# Tuning a minibinder against a ToxN/AbiQ family toxin

The target was a type III toxin-antitoxin system ToxN/AbiQ family toxin from Neisseria; toxins of this family are typically RNA-cutting enzymes held in check by an RNA antitoxin. The structures described here were computed, and the binding outcomes were estimated from predicted interface scores; none of this has been measured.

Target sequence: MKLYRINDNYLNYLRNFDSRVPQIKTGNVRPFVGVILSINGISYFAPLSSQKKNNRPDFKVSQGGKQIATVRTAFMLPIPECAITEIDFASERSKDPKYTSLLINEINFIKQEENKAKLLGIALKTYEYAITKRFGYDRFCIDFLKLEEAMRSYPNHTS

Starting binder sequence: SEEEAKEKLIEVLLKNGLSKESVEKIIEEIKKNSENDSEDLFEAVLEMFKVIKEEGSTEEGKEFLKFQMFEDVDFKNISKEEIAKILLEYVKSF

Computed backbone of the complex, before any changes:
Amino acid sequence: MKLYRINDNYLNYLRNFDSRVPQIKTGNVRPFVGVILSINGISYFAPLSSQKKNNRPDFKVSQGGKQIATVRTAFMLPIPECAITEIDFASERSKDPKYTSLLINEINFIKQEENKAKLLGIALKTYEYAITKRFGYDRFCIDFLKLEEAMRSYPNHTS
Amino acid sequence: SEEEAKEKLIEVLLKNGLSKESVEKIIEEIKKNSENDSEDLFEAVLEMFKVIKEEGSTEEGKEFLKFQMFEDVDFKNISKEEIAKILLEYVKSF
Repeated sequence: MKLYRINDNYLNYLRNFDSRVPQIKTGNVRPFVGVILSINGISYFAPLSSQKKNNRPDFKVSQGGKQIATVRTAFMLPIPECAITEIDFASERSKDPKYTSLLINEINFIKQEENKAKLLGIALKTYEYAITKRFGYDRFCIDFLKLEEAMRSYPNHTS
Repeated sequence: SEEEAKEKLIEVLLKNGLSKESVEKIIEEIKKNSENDSEDLFEAVLEMFKVIKEEGSTEEGKEFLKFQMFEDVDFKNISKEEIAKILLEYVKSF
């Protein structure tokens, strides 16, 4: 379980199929947690947000009993290996030591076995309820199956 | 629309015996906890109510309610007051 940054062109491509895919705002790229779900060889990654609002199926990241971040599982994305870049904490620390310490604390919480198991369980249930259209999840979540098809059609150029 | 979703929720909760006071508290909390459009939250609460009433004693319904952090509740013998409390707590989780 690691933190990643996602290629901007890929995110923009996916947004054509579901407008709820997170927009790229300023020059700071939102970190993603992954792999939180693997289905038929497809790997899912969820945005990590400093917002403390608990919207729908979310995983809360805590430190000292206080929520410090949210893993937005309802907005998890199918992302190919060519579109991910692992965050290098050594490089990030030289640019912004305070923010890097925050990211390290967040991923260390997520890596604890009980927290990791809970996050993986939430991701699986979220996916299952969404694709079977149970309990309103098809309205609250990104359209996972549509984005999986879009990902398969994404022009990969390594050949 | 938001107003249609609100009216539908009120109608269903009152028809199922929740007190007017409880329904008003739920509506007020939805408006307080909505960031954009309250329509989605009105619909979410209605869906949660239907799960409690229709599936609360089934294995799938119990599993979903536990997933929503409602464990150790006897949904087979649940009172209308307890249902209202759960709906309020559900709204506050958003």

The starting design was a 94-residue helical minibinder, and in its modelled complex helices 3 and 4 carried most of the contacts. On helix 3, the binder's Glu43 formed a salt bridge with the target's Arg139, Ala44 sat against Phe140, Glu47 and Val51 lay against Phe135, and Glu55 paired with Arg134. On helix 4, Glu60 also reached Arg134 and touched Phe135, while Glu63 paired with Lys125. Further along, Phe64 and Phe67 lay among target side chains that included Tyr129 and Tyr137, and Gln68 made a hydrogen bond to Tyr137. The target thus offered two kinds of surface side by side: exposed aromatic rings, and a set of arginines and lysines. Each mutant below was compared with the best design at that point, called the parent.

1. The first mutant carried Ala44Gly, on helix 3. In the Ala44Gly variant, recognition of the target was predicted to be about equal to that of the parent, so the starting design remained the parent. Ala44 had rested its small side chain on the target's Phe140; Gly44, with no side chain, only grazed that ring. A methyl group is a small thing to lose, which may be why the prediction hardly moved.

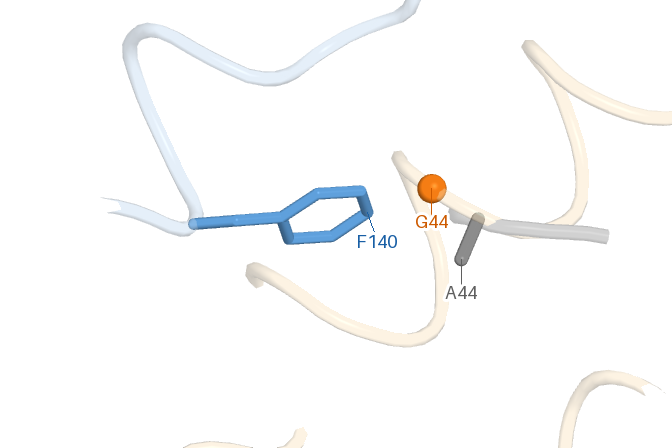
Close-up of Ala44Gly near the target's Phe140, with the old side chain in gray, the new one in orange and the target's residues in blue. In every panel, a dashed line is a polar contact in that particular model; a bond that most other predictions lack is treated as absent in the text.

2. Next came Met69Trp, in the loop after helix 4. Computationally, the binder carrying Met69Trp was predicted to bind unfavorably compared with the parent, which was kept. Met69 had made only slight contact with the target's Lys118. With Trp69 the model did not settle on a binding arrangement that could be trusted, so its new contacts cannot be read. The much larger ring may have been hard to accommodate here, though that is only an inference.

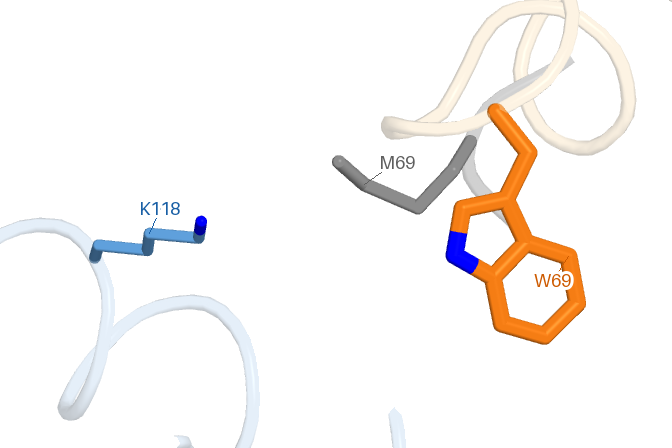
Close-up of Met69Trp near the target's Lys118, with the variant laid onto the parent's pose.

3. The third mutant carried Asn36Phe, in the loop leading into helix 3. Asn36Phe against the target: favorable, by prediction, and it became the new parent. Asn36 had no lasting contact with the target, whereas Phe36 lay against Phe140. Leu41 of the binder joined it on the same ring, and Gln68 and Tyr90 both picked up contacts with Arg56, although Phe64 lost its contact with Tyr137. The likely reason is that an aromatic side chain suits an aromatic patch better than a small polar one does.

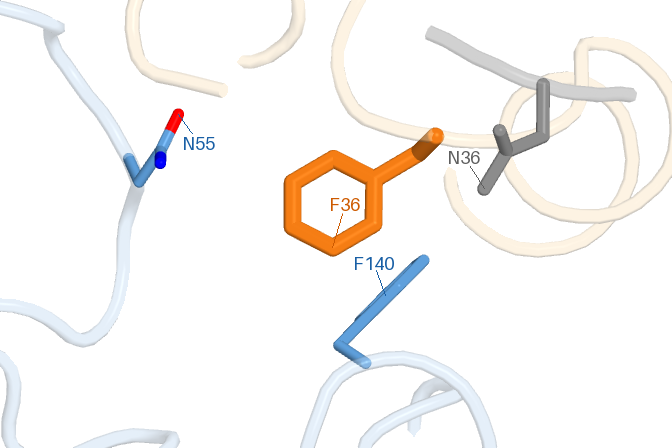
Close-up of Asn36Phe with the target's Asn55 and Phe140, the old binder laid onto the new pose.

4. This mutant combined Glu35Asn, in the loop before helix 3, with Glu63Trp, on helix 4. After Glu35Asn and Glu63Trp, the binder was predicted to bind far more loosely, and the parent stayed. In the parent, Glu35 formed salt bridges with the target's Lys53 and Arg72 and a hydrogen bond to Asn55, while Glu63 held Lys125. The double mutant gave no dependable complex. Both swaps removed a negative charge facing basic residues, which probably hurt, but this mutant alone cannot say which mattered more.

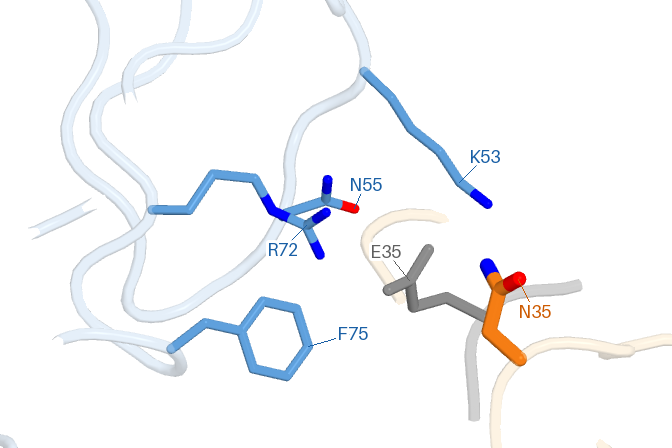
Close-up of Glu35Asn with the target's Lys53, Asn55, Arg72 and Phe75.

5. Val51Ile followed, on helix 3. Swap in Val51Ile and the binder was predicted to end up binding much like the parent, which was retained. Both side chains lay against the target's Phe135, as might be expected of two greasy residues differing by one carbon. The model did lose the contacts of Gln68 and Tyr90 with Arg56, and a backbone hydrogen bond between Ser93 and Asn55. Why those losses left the prediction level is not clear from the contacts.

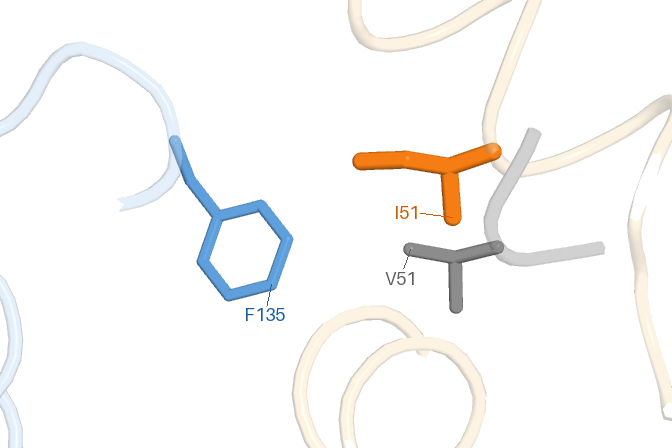
Close-up of Val51Ile against the target's Phe135.

6. Ala44Gly was then tried again, this time in a parent that carried Phe36. The Ala44Gly variant probably binds more strongly, according to the prediction, and it became the new parent. As before, glycine gave up most of the contact with Phe140. Elsewhere, Phe64 regained its contact with Tyr137, while Tyr90 lost its contact with Arg56. One possible reading is that Phe36, already covering Phe140, made the alanine's methyl group dispensable. The same swap had been neutral without Phe36, so its value seems to depend on its surroundings.

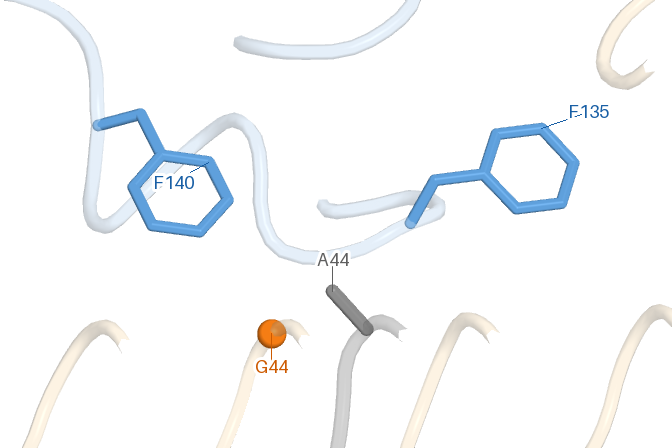
Close-up of Ala44Gly with the target's Phe135 and Phe140.

7. Two swaps were made together here: Val51Glu on helix 3 and Ser93Gly on helix 5. In the Val51Glu and Ser93Gly variant, recognition of the target was predicted to improve over the parent, and both swaps were carried forward. Val51 had touched only Phe135. Glu51 kept that contact, added a salt bridge with Arg134, and made a hydrogen bond to the backbone of Phe135. Gly93 lost the backbone hydrogen bond that Ser93 had shared with Asn55. The binder also shifted on the target, bringing Met48 onto Phe135 and the side chain of Gln68 to the backbone of Arg56. The new charge pairing is a plausible source of the gain, but the two swaps were never separated.

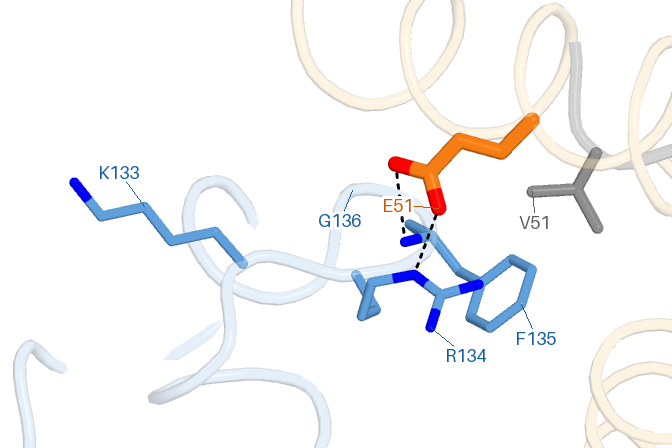
Close-up of Val51Glu with the target's Lys133, Arg134, Phe135 and Gly136, the old binder laid onto the new pose.

8. The next mutant carried Gln68Leu, near the end of helix 4. Computationally, the binder carrying Gln68Leu was predicted to bind very unfavorably compared with the parent, which was kept. Gln68 had made hydrogen bonds to the backbone of Arg56 and to Tyr137, and had lain against Arg56. Leu68 merely brushed Arg56, Pro57 and Tyr137. Leucine is similar in size but cannot form side-chain hydrogen bonds, and that loss probably explains much of the drop.

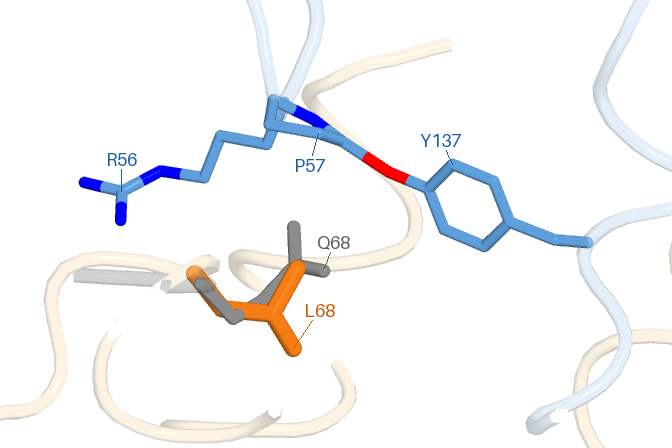
Close-up of Gln68Leu with the target's Arg56, Pro57 and Tyr137.

9. Phe64Val came next, in the middle of helix 4. Phe64Val against the target: strongly unfavorable, by prediction, and the parent stayed. Phe64 had been in contact with three target rings, Tyr129, Phe135 and Tyr137. No trustworthy complex was modelled with Val64. Valine is smaller and has no ring, so it likely could not fill the space among those aromatics.

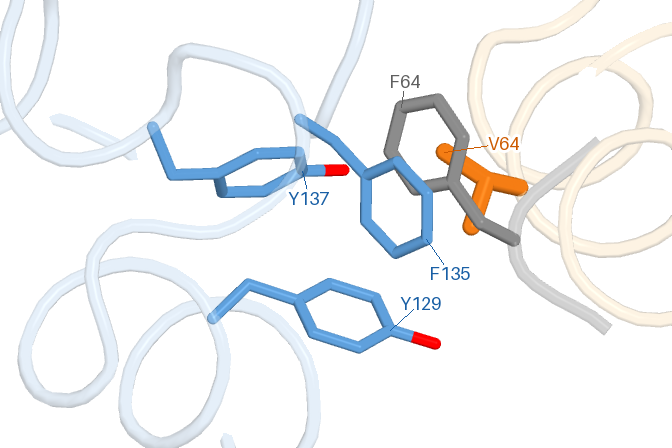
Close-up of Phe64Val with the target's Tyr129, Phe135 and Tyr137.

10. This mutant paired Met48Arg, on helix 3, with Glu60Ser, on helix 4. After Met48Arg and Glu60Ser, the binder was predicted to bind much more loosely, and the parent was retained. Met48 had lain on Phe135, while Arg48 only skimmed Pro57. Glu60 had formed a salt bridge with Arg134, and Ser60 just touched Lys125. The binder shifted, and Phe36 came away from both Phe75 and Phe140. Putting a positive charge on a surface already rich in arginine and lysine, while removing a negative one, probably worked against binding; the share of each swap is unknown.

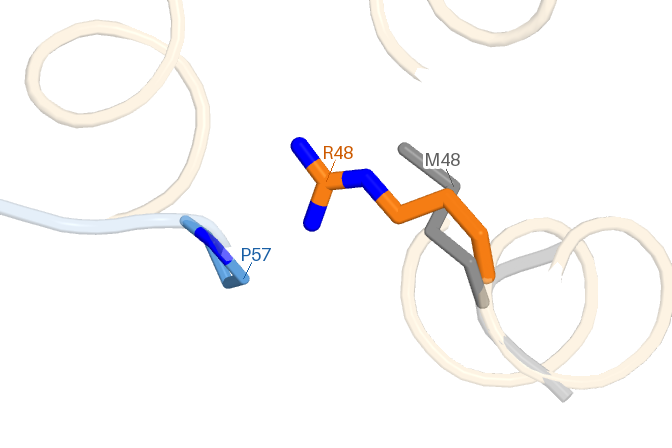
Close-up of Met48Arg near the target's Pro57, the old binder laid onto the new pose.

11. Phe36Asp returned to the loop before helix 3. Swap in Phe36Asp and the binder was predicted to end up far weaker than the parent, which stayed in place. Phe36 had by now settled against the target's Arg20, Phe75, Phe140 and Cys141. With Asp36 the model found no reliable arrangement. A small charged side chain is a poor replacement for a ring in a largely greasy setting, and the nearby Arg20 evidently did not make up for it in the prediction.

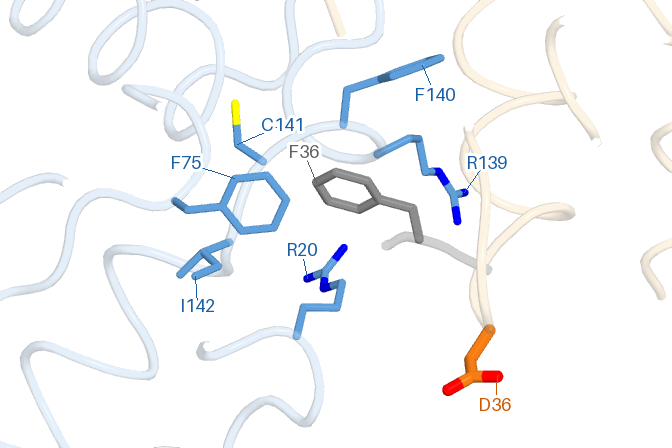
Close-up of Phe36Asp with the target's Arg20, Phe75, Arg139, Phe140, Cys141 and Ile142, the variant laid onto the parent's pose.

12. Ile52Val was a small trim on helix 3. The Ile52Val variant probably binds more strongly, according to the prediction, and it became the new parent. Ile52 and Val52 both rested on the target's Phe135, with no other change in contacts. The contacts therefore do not explain the gain.

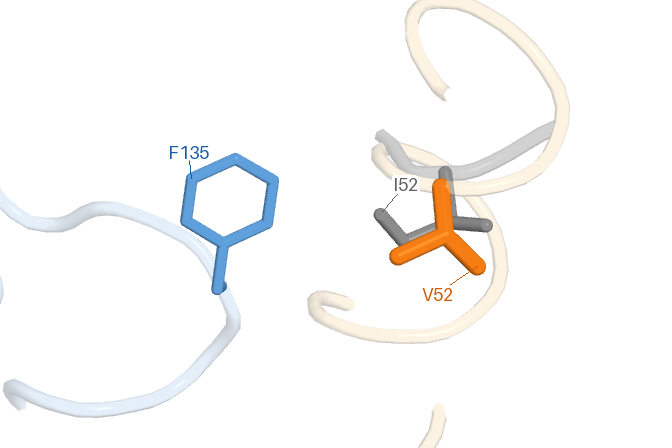
Close-up of Ile52Val against the target's Phe135.

13. Glu35Ile changed the loop residue beside Phe36. In the Glu35Ile variant, recognition of the target was predicted to be poorer than in the parent, which was kept. Glu35 had formed a salt bridge with Arg72; Ile35 found no stable partner, and Val52 lost its contact with Phe135. A greasy side chain cannot replace a charge facing an arginine, which is the likeliest reason for the decline.

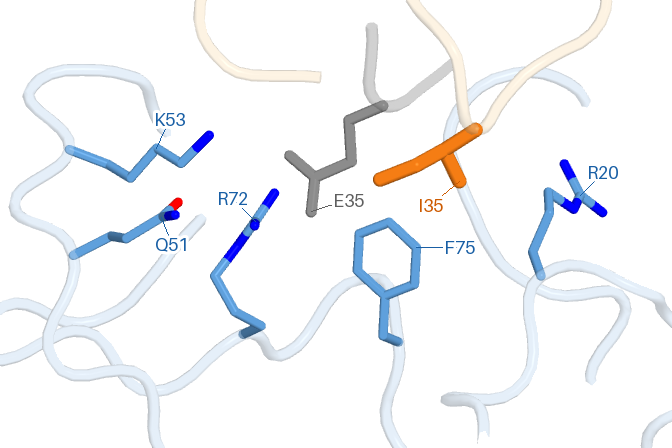
Close-up of Glu35Ile with the target's Arg20, Gln51, Lys53, Arg72 and Phe75.

14. Met48Phe was tried on helix 3. Computationally, the binder carrying Met48Phe was predicted to bind very unfavorably compared with the parent, which remained. Met48 had lain against Phe135, yet Phe48 made only glancing contact with Phe135 and Gly136. Adding a ring beside a ring did not help here; the stiffer, bulkier side chain may simply have fitted badly.

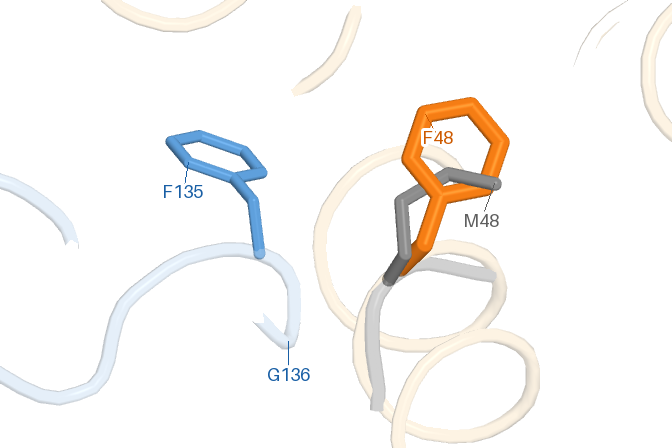
Close-up of Met48Phe with the target's Phe135 and Gly136.

15. Glu51Trp revisited another helix 3 position. Glu51Trp against the target: strongly unfavorable, by prediction, and the parent was retained. Glu51 had formed the salt bridge with Arg134 and the hydrogen bond to the backbone of Phe135. With Trp51 no complex could be modelled with confidence. Tryptophan is large and uncharged, so both its bulk and the missing charge may have contributed.

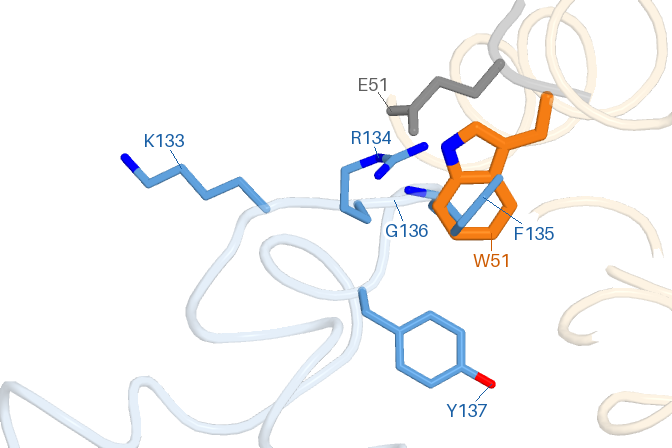
Close-up of Glu51Trp with the target's Lys133, Arg134, Phe135, Gly136 and Tyr137, the variant laid onto the parent's pose.

16. Glu63Ala was made on helix 4. After Glu63Ala, the binder was predicted to bind more loosely, and the parent was kept. Glu63 had lain along Lys125 and formed a salt bridge with it; Ala63 only grazed Tyr129. Losing the negative charge opposite a lysine is the probable cause.

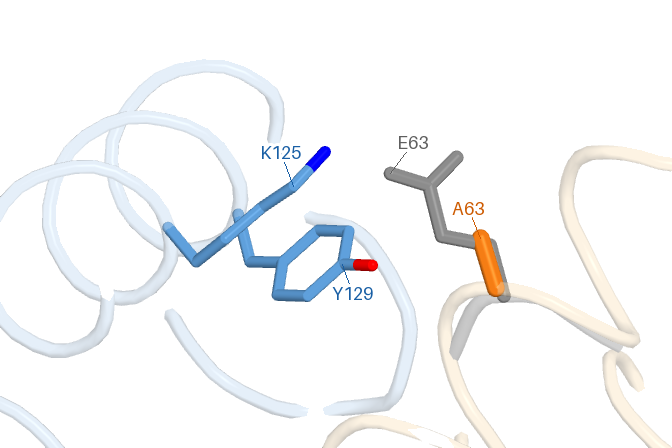
Close-up of Glu63Ala with the target's Lys125 and Tyr129.

The best design overall was therefore the parent from the Ile52Val step, carrying Asn36Phe, Ala44Gly, Val51Glu, Ile52Val and Ser93Gly. It was predicted to bind far better than the starting design.

Final binder sequence: SEEEAKEKLIEVLLKNGLSKESVEKIIEEIKKNSEFDSEDLFEGVLEMFKEVKEEGSTEEGKEFLKFQMFEDVDFKNISKEEIAKILLEYVKGF

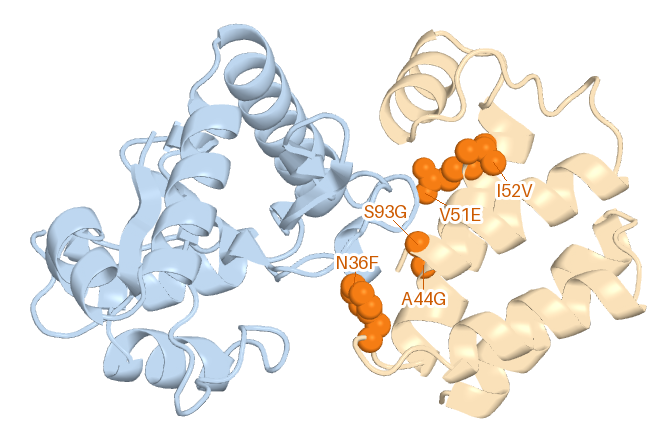
The whole final complex, with the target in pale blue, the binder in pale orange and the side chains that differ from the start as orange spheres.

What this target wants from a binder, as far as the predictions go, is rings for its aromatic patches and acids for its basic residues. At position 36 they favor phenylalanine, which covers the target's Phe75 and Phe140, over asparagine or aspartate. At 64 they favor phenylalanine over valine, among Tyr129, Phe135 and Tyr137. Phe67 lies in the same region of the final model but was never varied.

Acids seem to matter at 35, facing Arg72, and at 63, facing Lys125, since replacing either one alone lowered the prediction. Glutamate at 51, facing Arg134, came in with a gain shared with Ser93Gly; valine and isoleucine were interchangeable there in an earlier parent, and tryptophan did badly. Glu60 also pairs with Arg134, but it was changed only alongside Met48. Position 68 needs a side chain that can form hydrogen bonds, as glutamine does and leucine cannot.

Fit counts as much as chemistry. Methionine at 48 was favored over both phenylalanine and, in a paired test, arginine. Valine was preferred to isoleucine at 52 for reasons the contacts do not show, and glycine at 44 helped only once Phe36 was present. The predictions advise against losing acids that face the target's arginines and lysines, shrinking or charging the rings that meet its aromatics, and assuming that a bigger side chain will grip better.